The target is ribosome-binding factor A from Saprospirales.

Target sequence: MESKRQKQVGELIRRNMGIVLQQEGGYIYGTDPLVTVTTVKMSPDMSQAKIYLSVYNIDDKQNVILEIDQQLTRLRQSLAHRVKRHVRRIPEISFYLDDTLDEMYRLNALFNRIGSEEEE

Starting minibinder sequence: QKQLEHLEKIENRFRKFIKLLKKQIKKLKKLLKKLKKNGGSKEEIKQVKKYIKYLRKFLKHLEEDLEEAEERIKKQQQ

Structure prediction before any mutation:
């Protein structure tokens, strides 16, 4: 269960990392994919932030995450510049692919078959 | 000028993705209605409700991010 402060800092990071990716992402993973932050999970001691990313408009989503991971220090610095006035410490960050949409598409296909509808 | 073109591409991708999520929410709502009518399991119904809740939250965040992109475009046009 997240504290009120964990949720506040998580939301702050979500918004600001989203802006950082809009500004800098093209230089990291090119201009075709849209990468957005879906959820930020703060550790209880607020020293770590797990940043979940949705990747749109590209098939190889894992490669996009890999490219982002390779720029972790740079991205953390950009985030820090945006949020340093609002937090005591900038947390360590880590990036993860949010595959919820892919799971949902698989579920849609399964339910359509169970519901006796034809493919299409 | 190049920066403006890049910002406009990002805005268009947000709009396209938002539209796709809205369509997916409509599909899930139809699926939910069908499961309830045709005796879908309690677990199936719960899972579809979870996905609808997730998509609504994500859609709200995407709309906020789009507003940020729109504000940056206005700034560049000044």
């Amino acid at each position: 269960m997240e504290s009120k402060r964990q949720k506040q800092v998580g939301e702050l990071i979500r918004r600001n990392m989203g802006i950082v990716l809009q500004q800098e992402g093209g230089y990291i993973y090119g201009t075709d994919p849209l990468v957005t932050v879906t959820t930020v999970k703060m550790s209880p001691d607020m020293s770590q932030a797990k940043i979940y990313l949705s990747v749109y408009n590209i098939d190889d989503k894992q490669n996009v995450i890999l490219e982002i991971d390779q720029q972790l220090t740079r991205l953390r610095q950009s985030l820090a510049h945006r949020v340093k006035r609002h937090v005591r410490r900038i947390p360590e960050i880590s990036f993860y692919l949010d595959d919820t949409l892919d799971e949902m598409y698989r579920l849609n296909a399964l339910f359509n078959r169970i519901g006796s509808e034809e493919e299409e | 000028q190049k920066q403006l073109e890049h910002l406009e591409k990002i805005e268009n991708r947000f709009r396209k993705f938002i539209k796709l999520l809205k369509k997916q929410i409509k599909k899930l709502k139809k699926l939910l209605k069908k499961l309830k009518k045709n005796g879908g399991s309690k677990e199936e119904i719960k899972q579809v409700k979870k996905y609808i809740k997730y998509l609504r939250k994500f859609l709200k965040h995407l709309e906020e991010d789009l507003e940020e992109a729109e504000e940056r475009i206005k700034k560049q046009q000044q």

All structures and binding outcomes described here were computed, not measured.

The first candidate carried K16S in the binder's first helix, and predicted affinity was essentially unchanged. The lysine had only grazed target Y56, whereas serine packed against it and formed a hydrogen bond. Binder D65 lost a backbone hydrogen bond to target Q22, perhaps offsetting that gain. The starting design remained the parent.

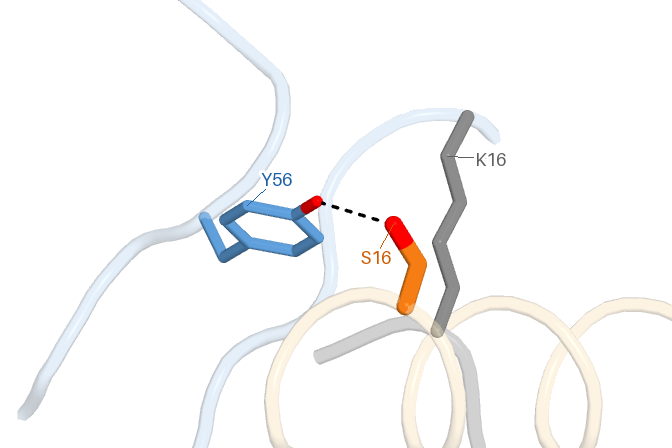
K16S beside target Y56, with the old side chain in gray, the new one in orange and target residues in blue. Only one of the repeated predictions is pictured each time, with dashes for its possible hydrogen bonds; some don't hold up in repeat predictions, and the text doesn't count them.

A69R, in the second helix, underperformed badly in silico. Alanine had sat at the edge of target Q22. Arginine packed against that residue, but binder I10 and F14 both lost their contact with it. The long side chain probably crowded a spot that both helices shared.

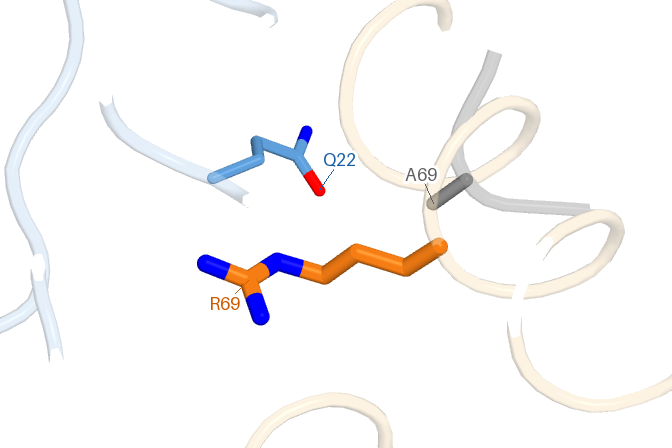
A69R beside target Q22.

H61Y made a comparable predicted binder. Tyrosine lay against target R14, as histidine had. Binder D65 and E68 lost salt bridges to target R14 and R15, and binder R72 lost a hydrogen bond to target Q22, at surprisingly little apparent cost.

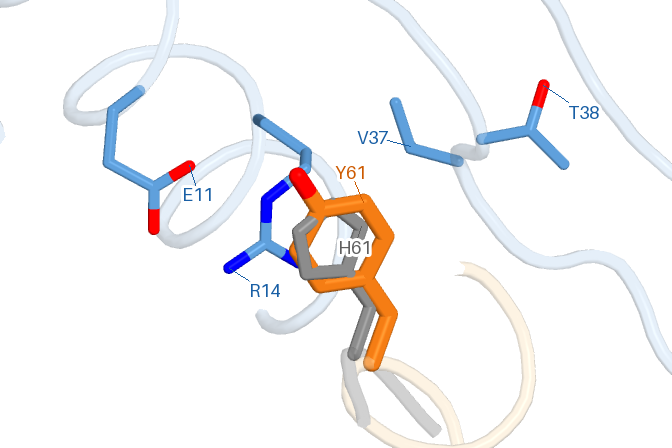
H61Y with target E11, R14, V37 and T38.

With I10Q, predicted affinity was higher. Both side chains packed against target Q22, though an amide may suit that polar neighbor better than a hydrocarbon does. Farther away, binder Y51 gained a hydrogen bond to target E103, while binder D65 lost its salt bridge to target R14. The contacts did not settle the cause. This candidate became the parent.

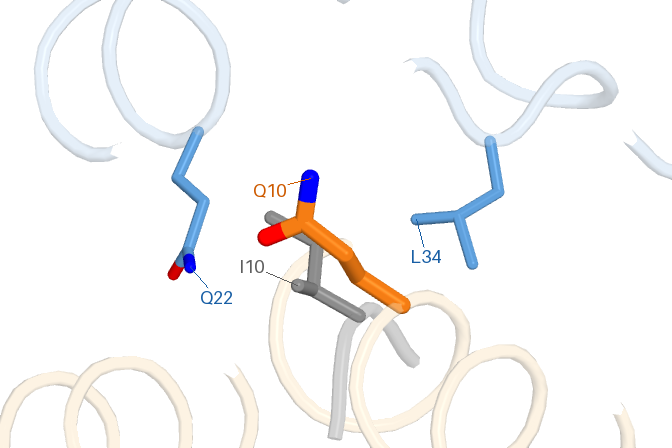
I10Q with target Q22 and L34.

R13G and E64Q together performed on a par with the parent in silico. Binder R13 had hydrogen-bonded to the backbone of target T31 and D32, paired with the charge of D32, and packed on L34 and N57. Glycine gave up nearly all of this. Binder Q64 replaced a salt bridge to target R14 with a hydrogen bond and removed a like-charge clash with target E11. The substitutions may have offset each other, and neither was kept.

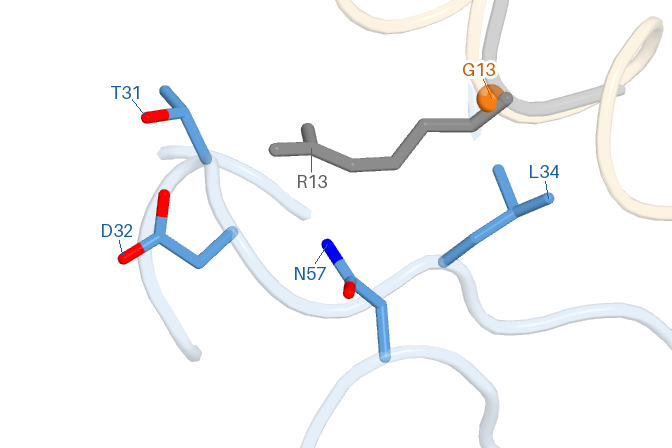
R13G with target T31, D32, L34 and N57.

Y54L was less likely to bind, by the model. The tyrosine had hydrogen-bonded to target D98 and rested on T100 and M104. Leucine, shorter and without a hydroxyl, held no stable contact. Binder L21 and Y51 also lost some packing, suggesting that the tyrosine helped seat its neighbors.

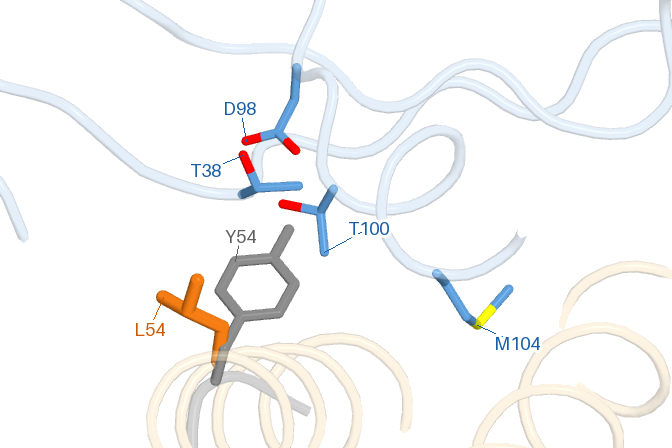
Y54L with target T38, D98, T100 and M104.

The pair H6N and L20R gave a much poorer predicted binder. Histidine had packed on target T31, which asparagine only brushed. Leucine had lightly touched target Y56, L101 and Y105, and arginine grazed only Y105. Binder F14 also left target T36, and binder Y51 lost its bond to target E103. A charge beside a hydrophobic patch may have been costly, but the two effects could not be separated.

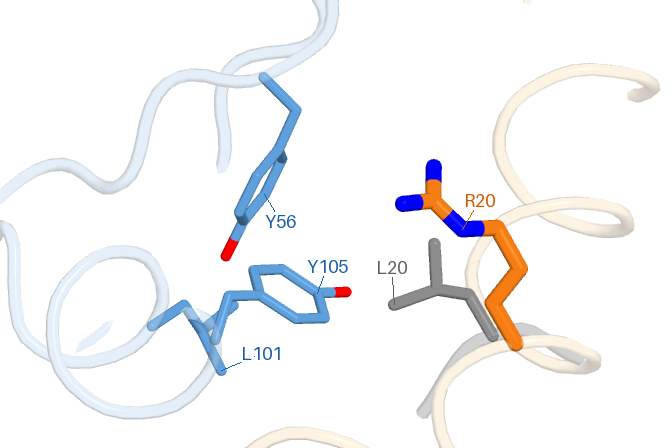
L20R with target Y56, L101 and Y105.

R72L outperformed the parent in silico. Arginine had hydrogen-bonded to the backbone of target Q22 and packed on Q23, while leucine packed on both. The first helix adjusted too: binder Q3 and Q10 gained hydrogen bonds to the backbone of target Q23 and T31, respectively, and binder H6 reached target G26. A compact nonpolar side chain may have let the helices settle more closely here. R72L joined I10Q in the parent.

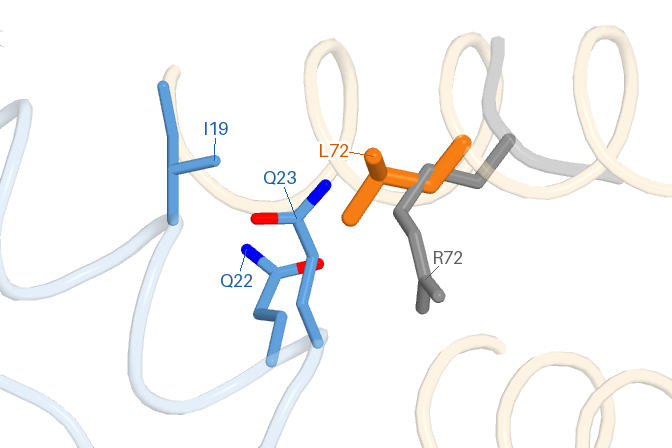
R72L with target I19, Q22 and Q23.

Predicted affinity held roughly steady with L55A. Leucine had packed on target M104, which alanine scarcely reached. New contacts from binder Q24 and L28 to target N108, and from binder Y54 to target L101, may have compensated. The parent stayed as it was.

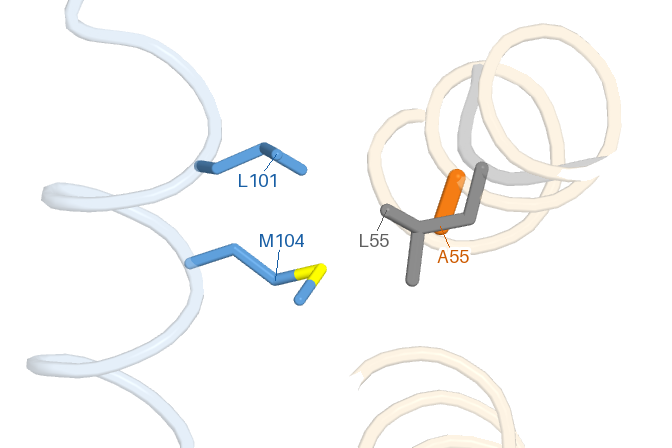
L55A with target L101 and M104.

Y54L, now made in the parent containing R72L, lowered predicted affinity. Once more the hydrogen bond to target D98 and the packing on T100 and M104 disappeared, and binder L21 left target L101. The repetition strengthened the inference that the tyrosine's reach, its hydroxyl or both mattered.

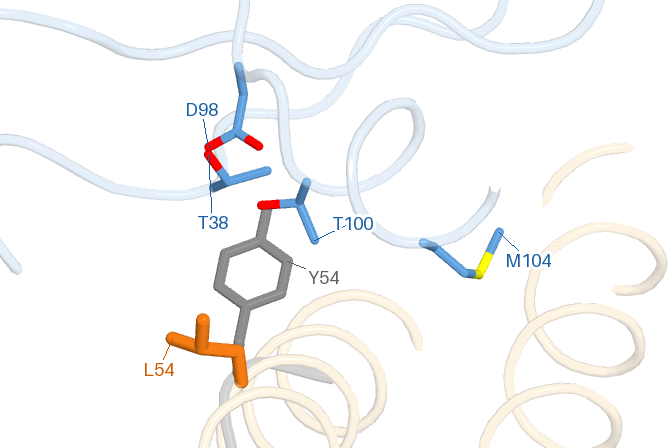
Y54L with target T38, D98, T100 and M104.

H6M was about as likely to bind as the parent, by the model. Methionine preserved the histidine's packing on target G26 and T31 and added Y27. Binder Q10 traded backbone hydrogen bonds at target T31 and P33 for one at Q22. The contacts shifted without a clear benefit, and histidine stayed.

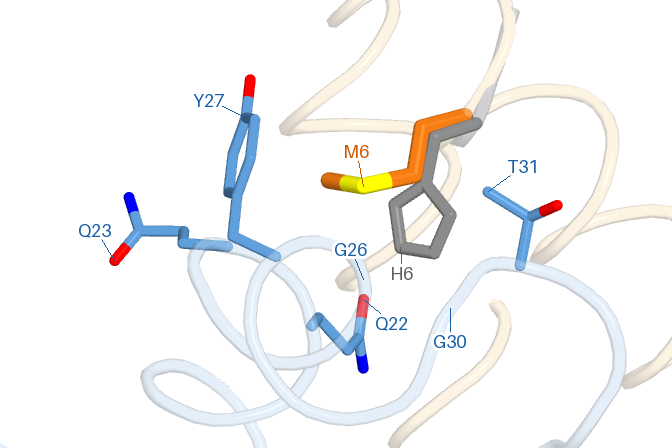
H6M with target Q22, Q23, G26, Y27, G30 and T31.

K34S made no appreciable difference in silico. Lysine and serine each only skimmed target G115, so this binder position appeared peripheral. The substitution was not retained.

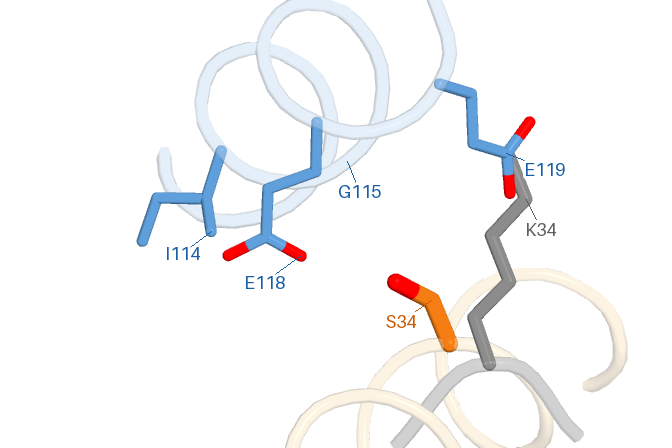
K34S with target I114, G115, E118 and E119.

H61N left predicted affinity about level. Asparagine packed on target R14, as histidine and tyrosine had, although binder Y51 lost its hydrogen bond to target E103. Position 61 seemed to accept quite different sizes, and the parent kept histidine.

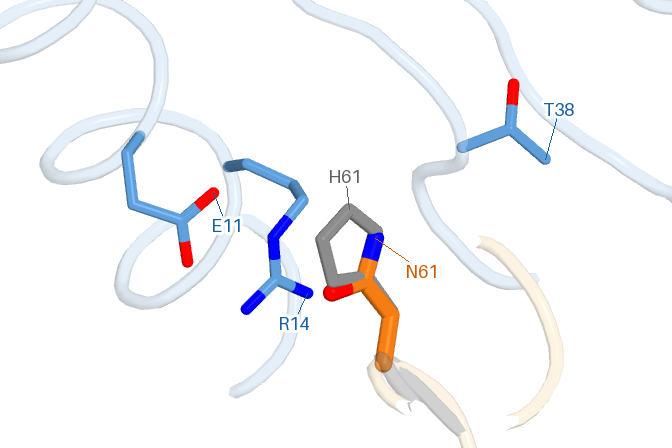
H61N with target E11, R14 and T38.

Combining R13L with E68D produced a better predicted binder. Leucine gave up the arginine's polar bonds to target T31 and D32 but kept its packing on L34 and N57, and binder K9 stepped in to hydrogen-bond with T31. At binder position 68, glutamate had packed on target I19. The shorter aspartate did so too, and also formed a salt bridge with target R15. Either substitution could have driven the gain, and both entered the parent.

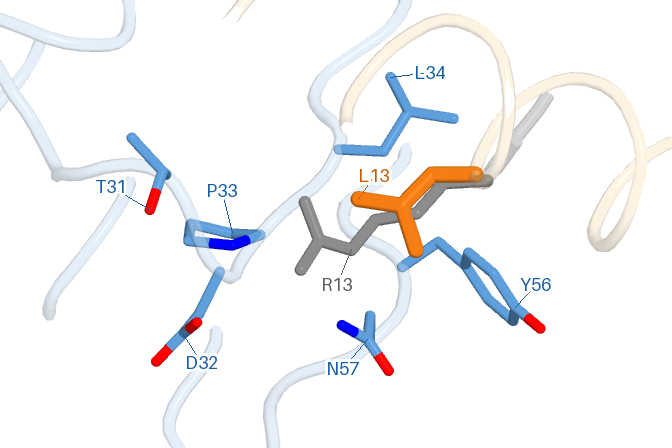
R13L with target T31, D32, P33, L34, Y56 and N57.

L31M matched the parent in silico. Methionine maintained the leucine's hydrophobic contact with target F111 and also reached N108. The extra reach brought no evident advantage, so leucine remained.

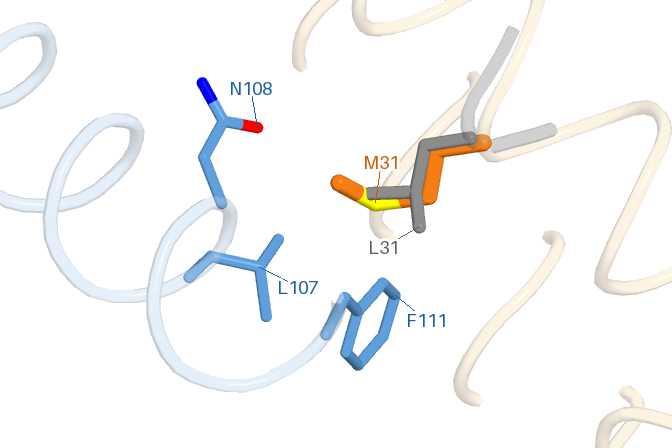
L31M with target L107, N108 and F111.

L21V with Q24L was neither a better nor a poorer predicted binder. The shorter valine lost the leucine's contact with target L101. Binder L24 gave up the glutamine's hydrogen bond to target N108 but packed on M104 as well as Y105. The loss and gain may have balanced, and the pair was not carried forward.

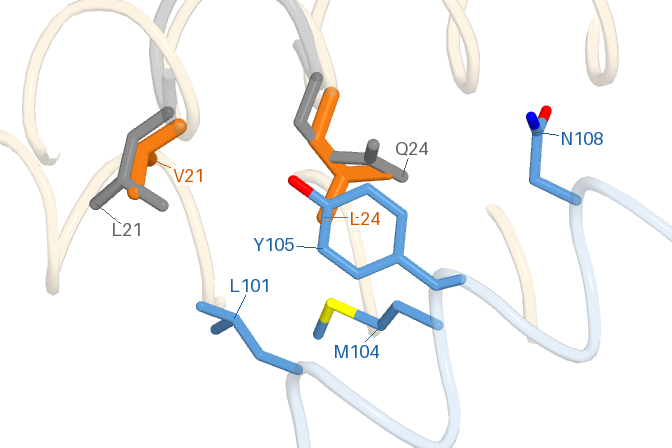
Q24L and L21V with target L101, M104, Y105 and N108.

The best design carried I10Q, R13L, E68D and R72L. It was a far better predicted binder than the starting design, and its interface was modelled with confidence.

Final sequence: QKQLEHLEKQENLFRKFIKLLKKQIKKLKKLLKKLKKNGGSKEEIKQVKKYIKYLRKFLKHLEEDLEDAEELIKKQQQ

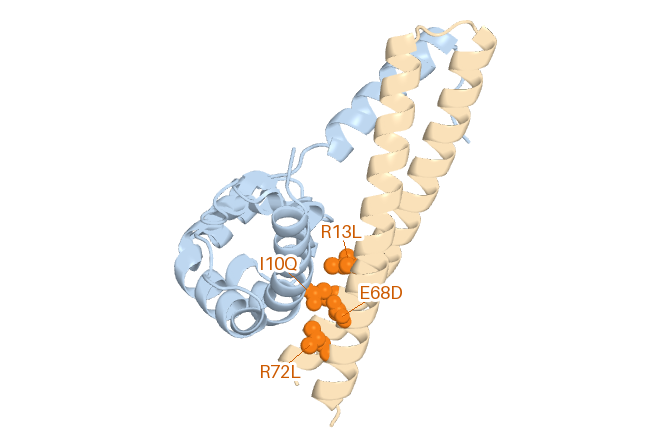
The whole final complex, with the target in pale blue, the binder in pale orange and side chains that differ from the start as orange spheres.

For this target, the predictions favored a hydrophobic center with polar contacts around it. Binder F14, F17, F58 and L62 covered the target strands around L34, T36, T38, S54 and Y56, while binder Y51, L31 and L35 lay along the target helix from T100 to F111. Most of these positions were never varied, so their importance was inferred from contacts. The clearest evidence supported tyrosine at binder position 54, reaching target D98, T100 and M104.

Near target Q22 and Q23, the model preferred glutamine at binder position 10, leucine at 72 and the small alanine at 69. Leucine at 13, against target L34, and aspartate at 68, against target R15, were favored as a pair. Binder positions 16, 34, 55 and 61 tolerated the changes tried, and 6 and 31 accepted methionine. The predictions argued against arginine at 69, leucine at 54, and asparagine at 6 combined with arginine at 20.